The target was a DUF4248 domain-containing protein from an uncultured Bacteroides species.

Target sequence: MIQEKETKKYPYMGCYLFTKVAAMYFSTYTRADVCKRCFIEKIEEDKELYEKLKATEFTVTNKYVTPKQMSLIIEYWGIPYGI

Starting binder sequence: SSYIWYIKGDPEAAKKAQELFDNGDLKGLAAFIKEYIKTNAQYHYAYSEKLDRVLSPVIDEDDNVEIIEIPKSQFVEPDQ

Computed backbone of the complex, before any changes:
């Protein structure tokens, strides 16, 4: 029988490139700059997540996403493809 | 350096990372961490109690490891 709810045991690890996180969440686009723009727009639209990210010194111009920031994004949007 | 390198469940791999780091062989360290991630799906990290900062790997655009420094508050310790 297929389990419907299973705690993931394989978490994200380390820091991620901002562009890599964007590509993982918006993988239907082939251009990295499009992925990045969509990622930024979605973050800015998700006011609760964005406020929590800003409290961790997150900006949309950062090159990296730290483990704390990534855990917040995953909390709101779930695990992206390729992680 | 005040940084101590860790990886969960593998003290020999932590020791090797520490030796590479202490010897200033940062290219060798990055290559070792890259191969370790590929085989074990785990990341090394380093912590400095003195600085309260973490050295954390990131996989760059060319699939190589780059090591960056972040505040401890930005770090979440890997569990698996």
């Amino acid at each position: 029988m297929i389990q419907e709810k299973e705690t993931k045991k394989y978490p994200y690890m380390g820091c991620y490139l901002f562009t890599k996180v964007a590509a993982m969440y918006f993988s239907t686009y082939t251009r990295a700059d499009v992925c990045k723009r969509c990622f930024i727009e979605k973050i800015e639209e998700d006011k609760e997540l964005y406020e929590k990210l800003k409290a961790t010194e997150f900006t949309v111009t950062n090159k990296y996403v730290t483990p704390k920031q990534m855990s917040l994004i995953i909390e709101y949007w779930g695990i992206p493809y390729g992680i | 350096s005040s940084y101590i390198w860790y990886i969960k469940g593998d003290p020999e791999a932590a020791k090797k990372a520490q030796e590479l780091f202490d010897n200033g062989d940062l290219k060798g360290l990055a290559a070792f961490i890259k191969e370790y991630i590929k085989t074990n799906a785990q990341y090394h990290y380093a912590y400095s109690e003195k600085l309260d900062r973490v050295l954390s790997p990131v996989i760059d655009e060319d699939d190589n490891v780059e090591i960056i420094e972040i505040p401890k508050s930005q770090f979440v310790e890997p569990d698996q």

All structures, and the effect of every mutation on binding, were predicted computationally rather than measured.

## Step 1: V58D+I70F+F75Y

In the binder, Val58 (third strand) packed against target Cys15, Tyr16 and Tyr64, Ile70 (fourth strand) against target Cys15 and Thr66, and loop residue Phe75 grazed target Pro67. The variant was predicted to associate far less readily than the parent sequence and was discarded. No reliable complex emerged. Burying aspartate's charge against a largely nonpolar patch was a plausible cause, although the mutations were not separated.

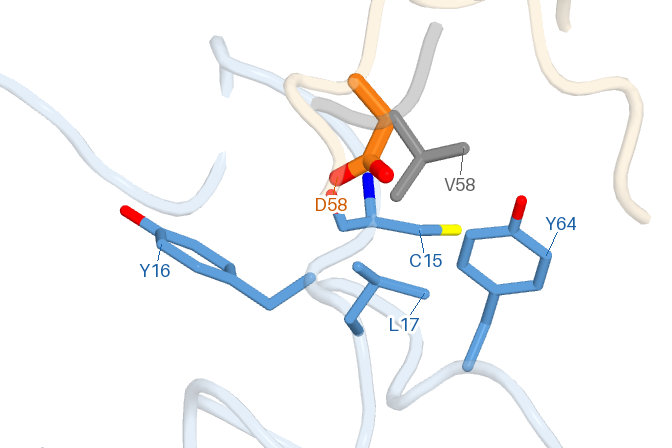
V58D beside target Cys15, Tyr16, Leu17 and Tyr64, with the old side chain gray, the new one orange and target residues blue. Here and below, any dashes link polar atoms that lie close in one sampled model; a bond that most other predictions lack is treated as absent in the text.

## Step 2: H44P+V58L

The binder's loop residue His44 had no steady target contact, while Val58 occupied the patch around target Cys15. For this binder, the pair was predicted to hinder binding severely, and it was dropped. Without a dependable model of the complex, neither proline's rigidity nor leucine's extra length could be blamed.

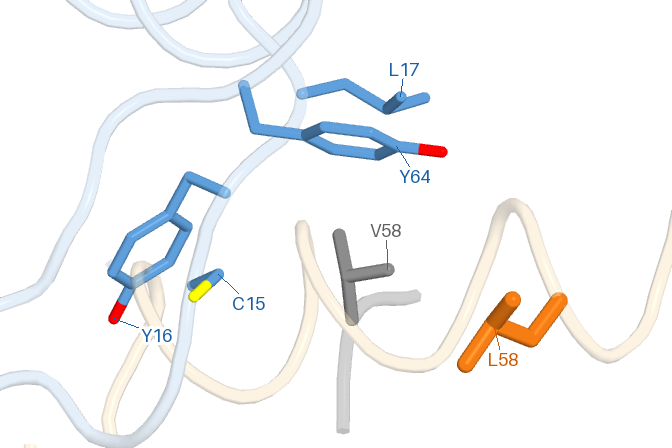
V58L, laid onto the earlier design's pose, with target Cys15, Tyr16, Leu17 and Tyr64.

## Step 3: I68F+Q80E

Binder Ile68, on the fourth strand, rested on target Cys15 and Tyr64, and the terminal Gln80 brushed target Lys9. With these mutations, the binder was predicted to rank far below the parent sequence, which was retained. Its placement on the target was uncertain. A rigid aromatic ring may have fitted isoleucine's space poorly.

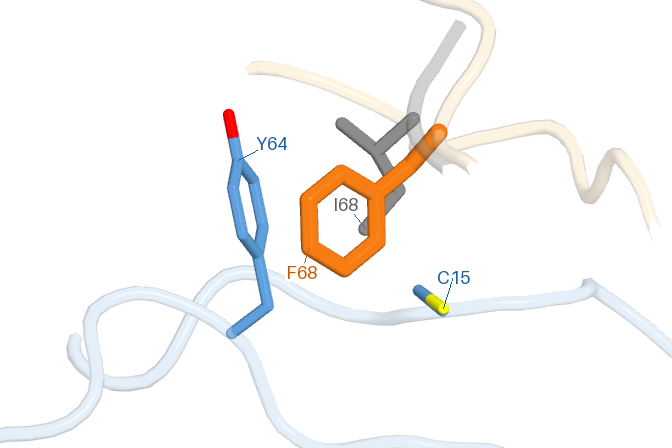
I68F beside target Cys15 and Tyr64.

## Step 4: E66R+F75Y

Binder Glu66, on the fourth strand, hydrogen-bonded to target Tyr64, and Phe75 lightly touched target Pro67. The variant was predicted to associate less readily than the parent sequence and was set aside. Arg66 kept the hydrogen bond but brought a positive charge near target Lys63, suggesting repulsion. Tyr75 packed on target Pro67, while binder Tyr43 lost target Gly14.

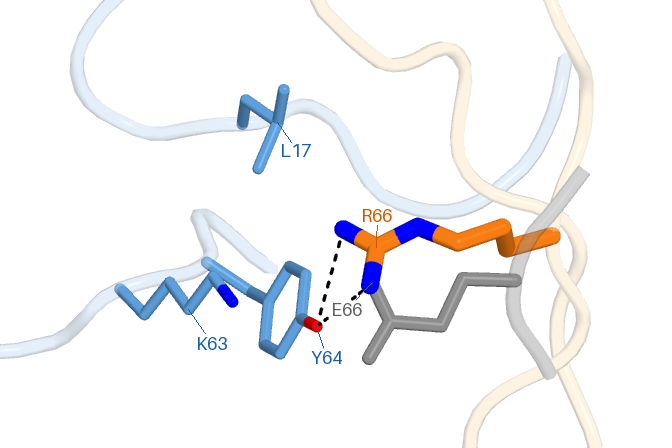
E66R with target Leu17, Lys63 and Tyr64.

## Step 5: S2G+Q42P+V58L

Binder Ser2 made no steady target contact, loop residue Gln42 lay against target Met13, and Val58 against target Cys15, Tyr16 and Tyr64. The combination was predicted to help binding and became the parent sequence.

Leu58 kept valine's partners and added target Leu17, while Pro42 only skimmed target Pro11. Binder Glu61 and Ile70 gained target Thr19 and Pro67, respectively, although binder Tyr43 and Gln74 lost some packing. Leucine may have filled the patch better, but its presence in step 2 showed that it did not guarantee a gain.

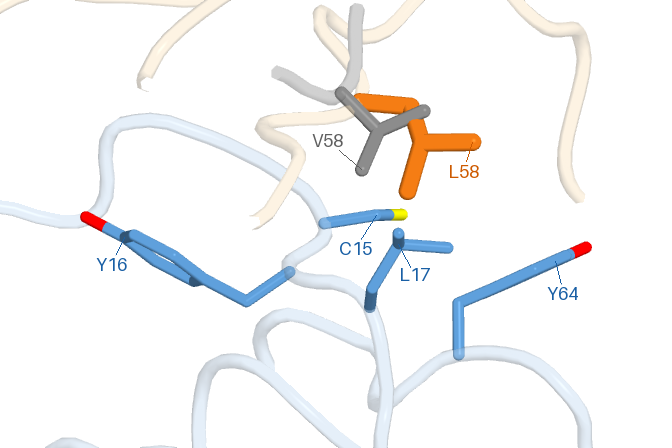
V58L among target Cys15, Tyr16, Leu17 and Tyr64.

## Step 6: Y43R+L58I+D60R

Binder Tyr43 packed from its loop on target Met13, Leu58 filled the patch around target Cys15, and Asp60, on the same strand, met target Leu17. The resulting binder was predicted to rank far below the parent sequence and was rejected. No credible bound arrangement was obtained. Losing an aromatic ring, branching closer to the backbone at position 58 and reversing a charge could each have contributed.

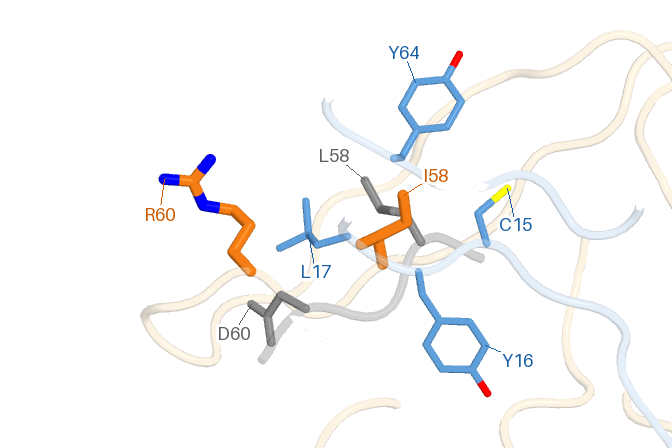
L58I and D60R with target Cys15, Tyr16, Leu17 and Tyr64.

## Step 7: I33F+D60E+D79R

Binder Ile33, in the second helix, had no steady target contact, Asp60 packed on target Leu17, and the tail residue Asp79 grazed target Lys9. The variant was predicted to associate about as readily as the parent sequence, which stayed in place. Arg79 hydrogen-bonded to target Tyr12 and binder Ile59 reached target Lys20, but Glu60 only brushed target Leu17 and Lys20. Small gains and losses may have cancelled.

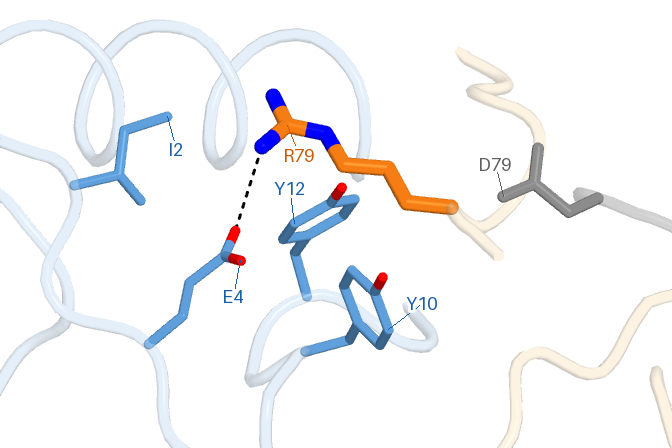
D79R, with the old binder laid onto the new pose, near target Ile2, Glu4, Tyr10 and Tyr12.

## Step 8: A41P+L51E

Neither Ala41 nor Leu51, both in binder loops, steadily touched the target. The pair was predicted to help binding and was carried forward. The replacements made no steady contact either, but binder Phe75 now packed on target Met13. The benefit was presumably indirect, perhaps from proline stiffening its loop or glutamate suiting solvent better than leucine.

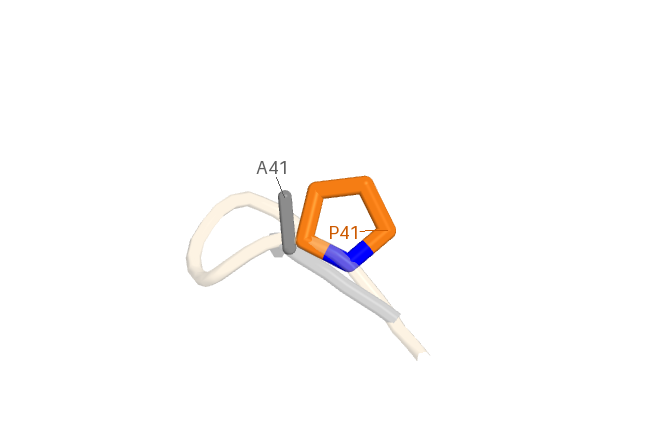
A41P, with no target residue close enough to be drawn.

## Step 9: E69R+S73L

Binder Glu69, on the fourth strand, grazed target Tyr64, and loop residue Ser73 grazed target Lys68. With both replaced, the binder was predicted to rank far below the parent sequence and was discarded. Leu73 packed on target Thr56, and the backbone of binder Asp60 hydrogen-bonded to target Lys20. However, binder Ile70 and Val76 both lost target Pro67, and binder Tyr45 lost target Met13. The new contacts apparently came at the expense of established packing.

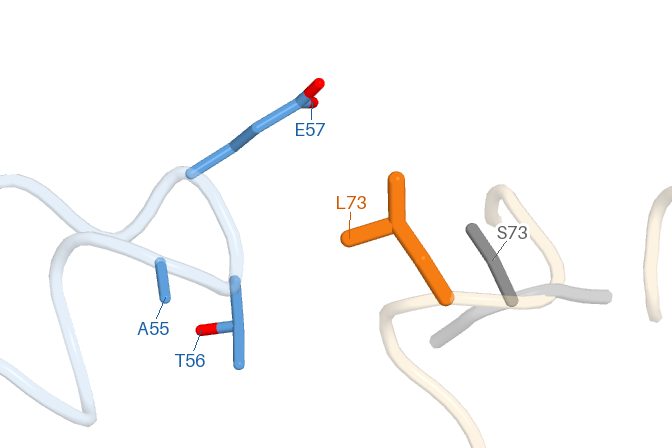
S73L beside target Ala55, Thr56 and Glu57.

## Step 10: Y45V+D63E

Binder Tyr45, on the second strand, packed on target Met13, and Asp63, on the fourth, formed a salt bridge with target Lys20. The variant was predicted to associate less readily than the parent sequence and was dropped. Glu63 preserved the salt bridge, but Val45 made no steady contact. Binder Phe75 also left target Met13, although Val76 gained target Tyr12. Thinner coverage of the methionine was a likely cost.

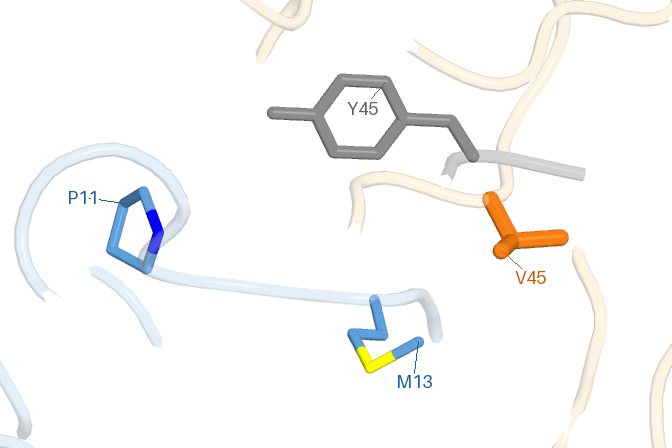
Y45V near target Pro11 and Met13.

## Step 11: S56E+P57I+E69V

On the binder's third strand, Ser56 skimmed target Gly14 and Cys15, and Pro57 shared a backbone hydrogen bond with that cysteine. Binder Glu69 lay just within reach of target Tyr64. These mutations were predicted to hinder binding severely and were not kept.

Ile57 retained the hydrogen bond and packed on target Met13 and Gly14, Glu56 packed on target Gly14 and Cys15, and binder Tyr45 lost target Met13. The added contacts did not explain the result, though pressing a carboxylate against uncharged residues or removing proline's restraint may have been costly.

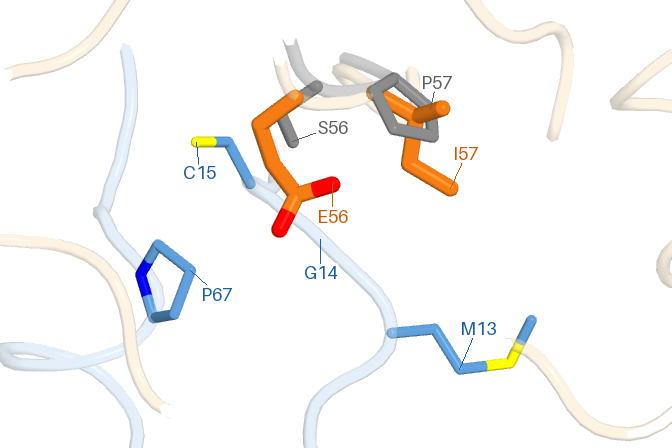
P57I and S56E with target Met13, Gly14, Cys15 and Pro67.

## Step 12: Y45G+E69H+I70V

Binder Tyr45 rested on target Met13, Glu69 brushed target Tyr64, and Ile70 spanned target Cys15, Tyr64 and Pro67. The mutated binder was predicted to rank below the parent sequence and was rejected. Gly45 scarcely reached target Met13, and Val70 kept only a slight contact with target Cys15. The lost nonpolar packing probably outweighed a new hydrogen bond from the backbone of binder Ser73 to target Lys68.

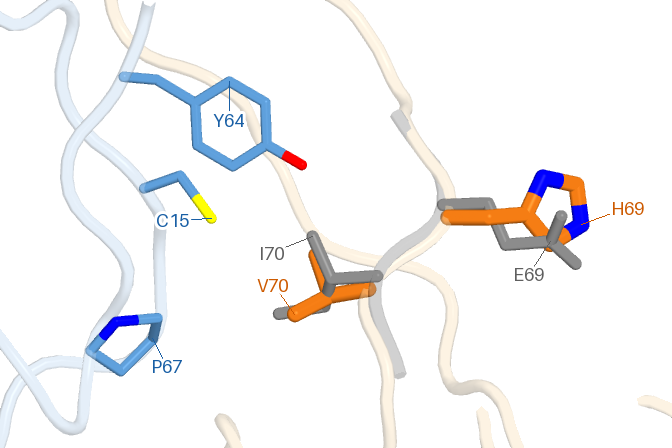
I70V and E69H with target Cys15, Tyr64 and Pro67.

## Step 13: E61L+Q74F

Both positions lay in binder loops. Glu61 hydrogen-bonded to target Thr19, and Gln74 to target Thr66 and the backbone of target Thr56, with a further backbone-to-backbone bond to target Lys68. The variant was predicted to associate far less readily than the parent sequence and was discarded. All these bonds disappeared and the binder shifted, leaving Leu61 in loose contact and Phe74 packed on target Thr66. Nonpolar side chains cannot satisfy threonine hydroxyls, which probably accounted for the loss.

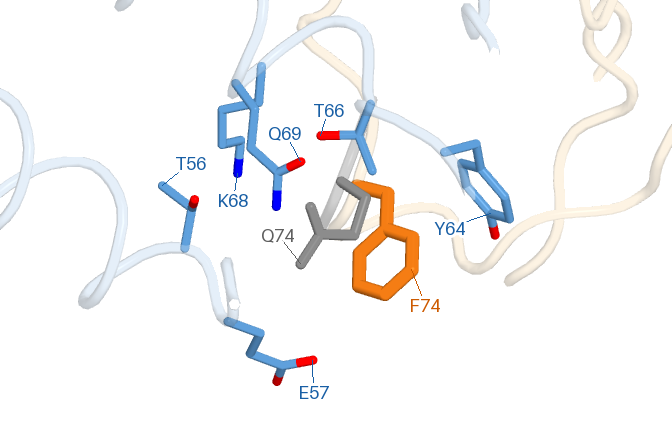
Q74F with target Thr56, Glu57, Tyr64, Thr66, Lys68 and Gln69.

## Step 14: P42F+I68F+F75Y

Binder Pro42 skimmed target Pro11, Tyr12 and Met13, Ile68 packed on target Cys15 and Tyr64, and Phe75 on target Met13 and Pro67. The combination was predicted to hinder binding and was set aside. Phe42 packed on target Pro11 and binder Asp79 on target Lys9, but Tyr75 merely grazed target Pro67. Phe68 retained only target Tyr64, which binder Leu58 and Ile70 both lost. The ring may have displaced its neighbors, consistent with step 3.

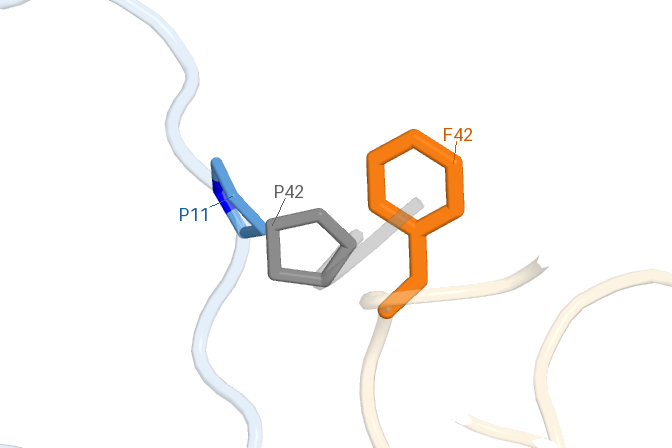
P42F, with the old binder laid onto the new pose, beside target Pro11.

## Step 15: L26I+H44P

Neither binder Leu26, in the second helix, nor loop residue His44 steadily contacted the target. With these mutations, the binder was predicted to rank above the parent sequence and replaced it.

Neither new residue made steady contact, but binder Tyr43 gained packing on target Tyr12 and a hydrogen bond to target Tyr16, while binder Tyr45 released target Met13. Proline may have oriented the adjacent Tyr43. H44P had fared badly alongside Leu58 in step 2, so any benefit seemed to depend on other mutations, perhaps the prolines now at positions 41 and 42.

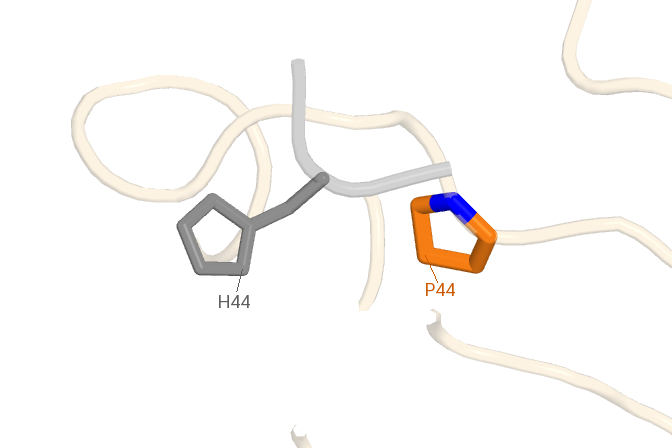
H44P, with the old binder laid onto the new pose and no target residue close enough to be drawn.

## Step 16: Y43R+E69R

Binder Tyr43 packed on target Tyr12 and Met13 and hydrogen-bonded to target Tyr16, while Glu69 grazed target Tyr64. The variant was predicted to associate far less readily than the parent sequence and was rejected. Arg43 hydrogen-bonded to the backbone of target Met13 and packed on target Met13, Gly14 and Pro67, but lost both tyrosines. Binder Glu61 also lost packing on target Thr19. Removing the aromatic ring probably mattered, as in step 6, although E69R had also accompanied a large decline in step 9.

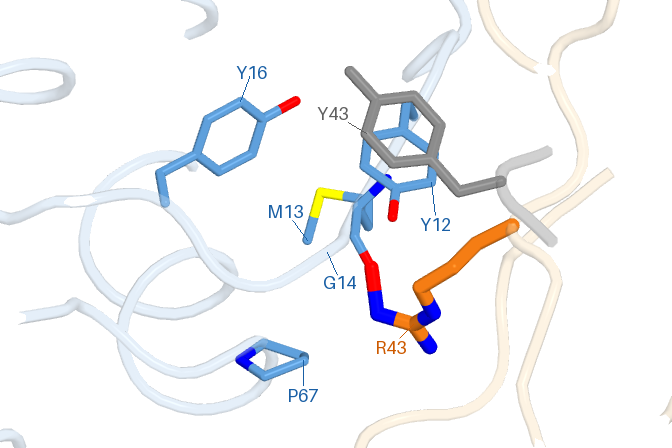
Y43R with target Tyr12, Met13, Gly14, Tyr16 and Pro67.

## The final design and the target's preferences

The best design came from step 15 and carried S2G+L26I+A41P+Q42P+H44P+L51E+V58L. It was predicted to bind far better than the starting design, with a confidently modelled interface.

Final binder sequence: SGYIWYIKGDPEAAKKAQELFDNGDIKGLAAFIKEYIKTNPPYPYAYSEKEDRVLSPLIDEDDNVEIIEIPKSQFVEPDQ

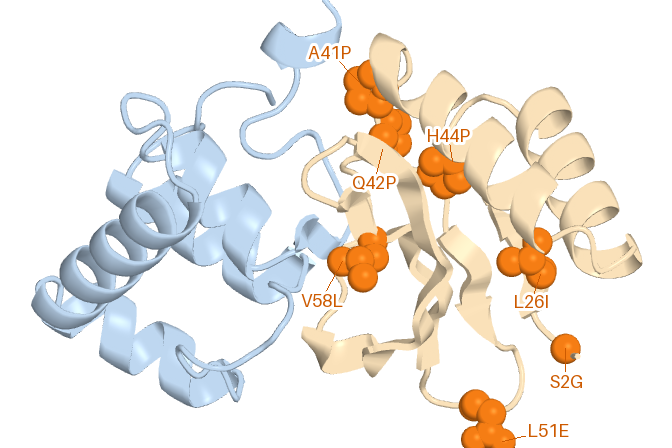
The final complex, with the target pale blue, the binder pale orange and side chains that differ from the start as orange spheres.

The predictions favored a binder whose third strand paired with the target's, through backbone hydrogen bonds from Pro57 and Ile59 to target Cys15 and Leu17. Beside this pairing, aliphatic Leu58, Ile68 and Ile70 covered target Cys15 and Tyr64. Aromatic side chains suited binder positions 43 and 75, with tyrosine meeting target Tyr12, Met13 and Tyr16, and phenylalanine meeting target Met13 and Pro67. Binder Val76 and Pro78 extended that packing, and the prolines around Tyr43 may have held its loop in place.

At the polar edges, the predictions favored hydrogen-bonding side chains at binder positions 61 and 74, facing target Thr19, Thr56 and Thr66, and an acid at position 63, facing target Lys20. They disfavored variants that put charge at binder position 58, a ring at 68, arginine at 43 or 66, smaller residues at 45 or 70, or nonpolar residues at 61 and 74. Every variant replacing binder Glu69 also fared worse, although its slight contact did not explain why. Because mutations were always made in groups, each preference remained an inference.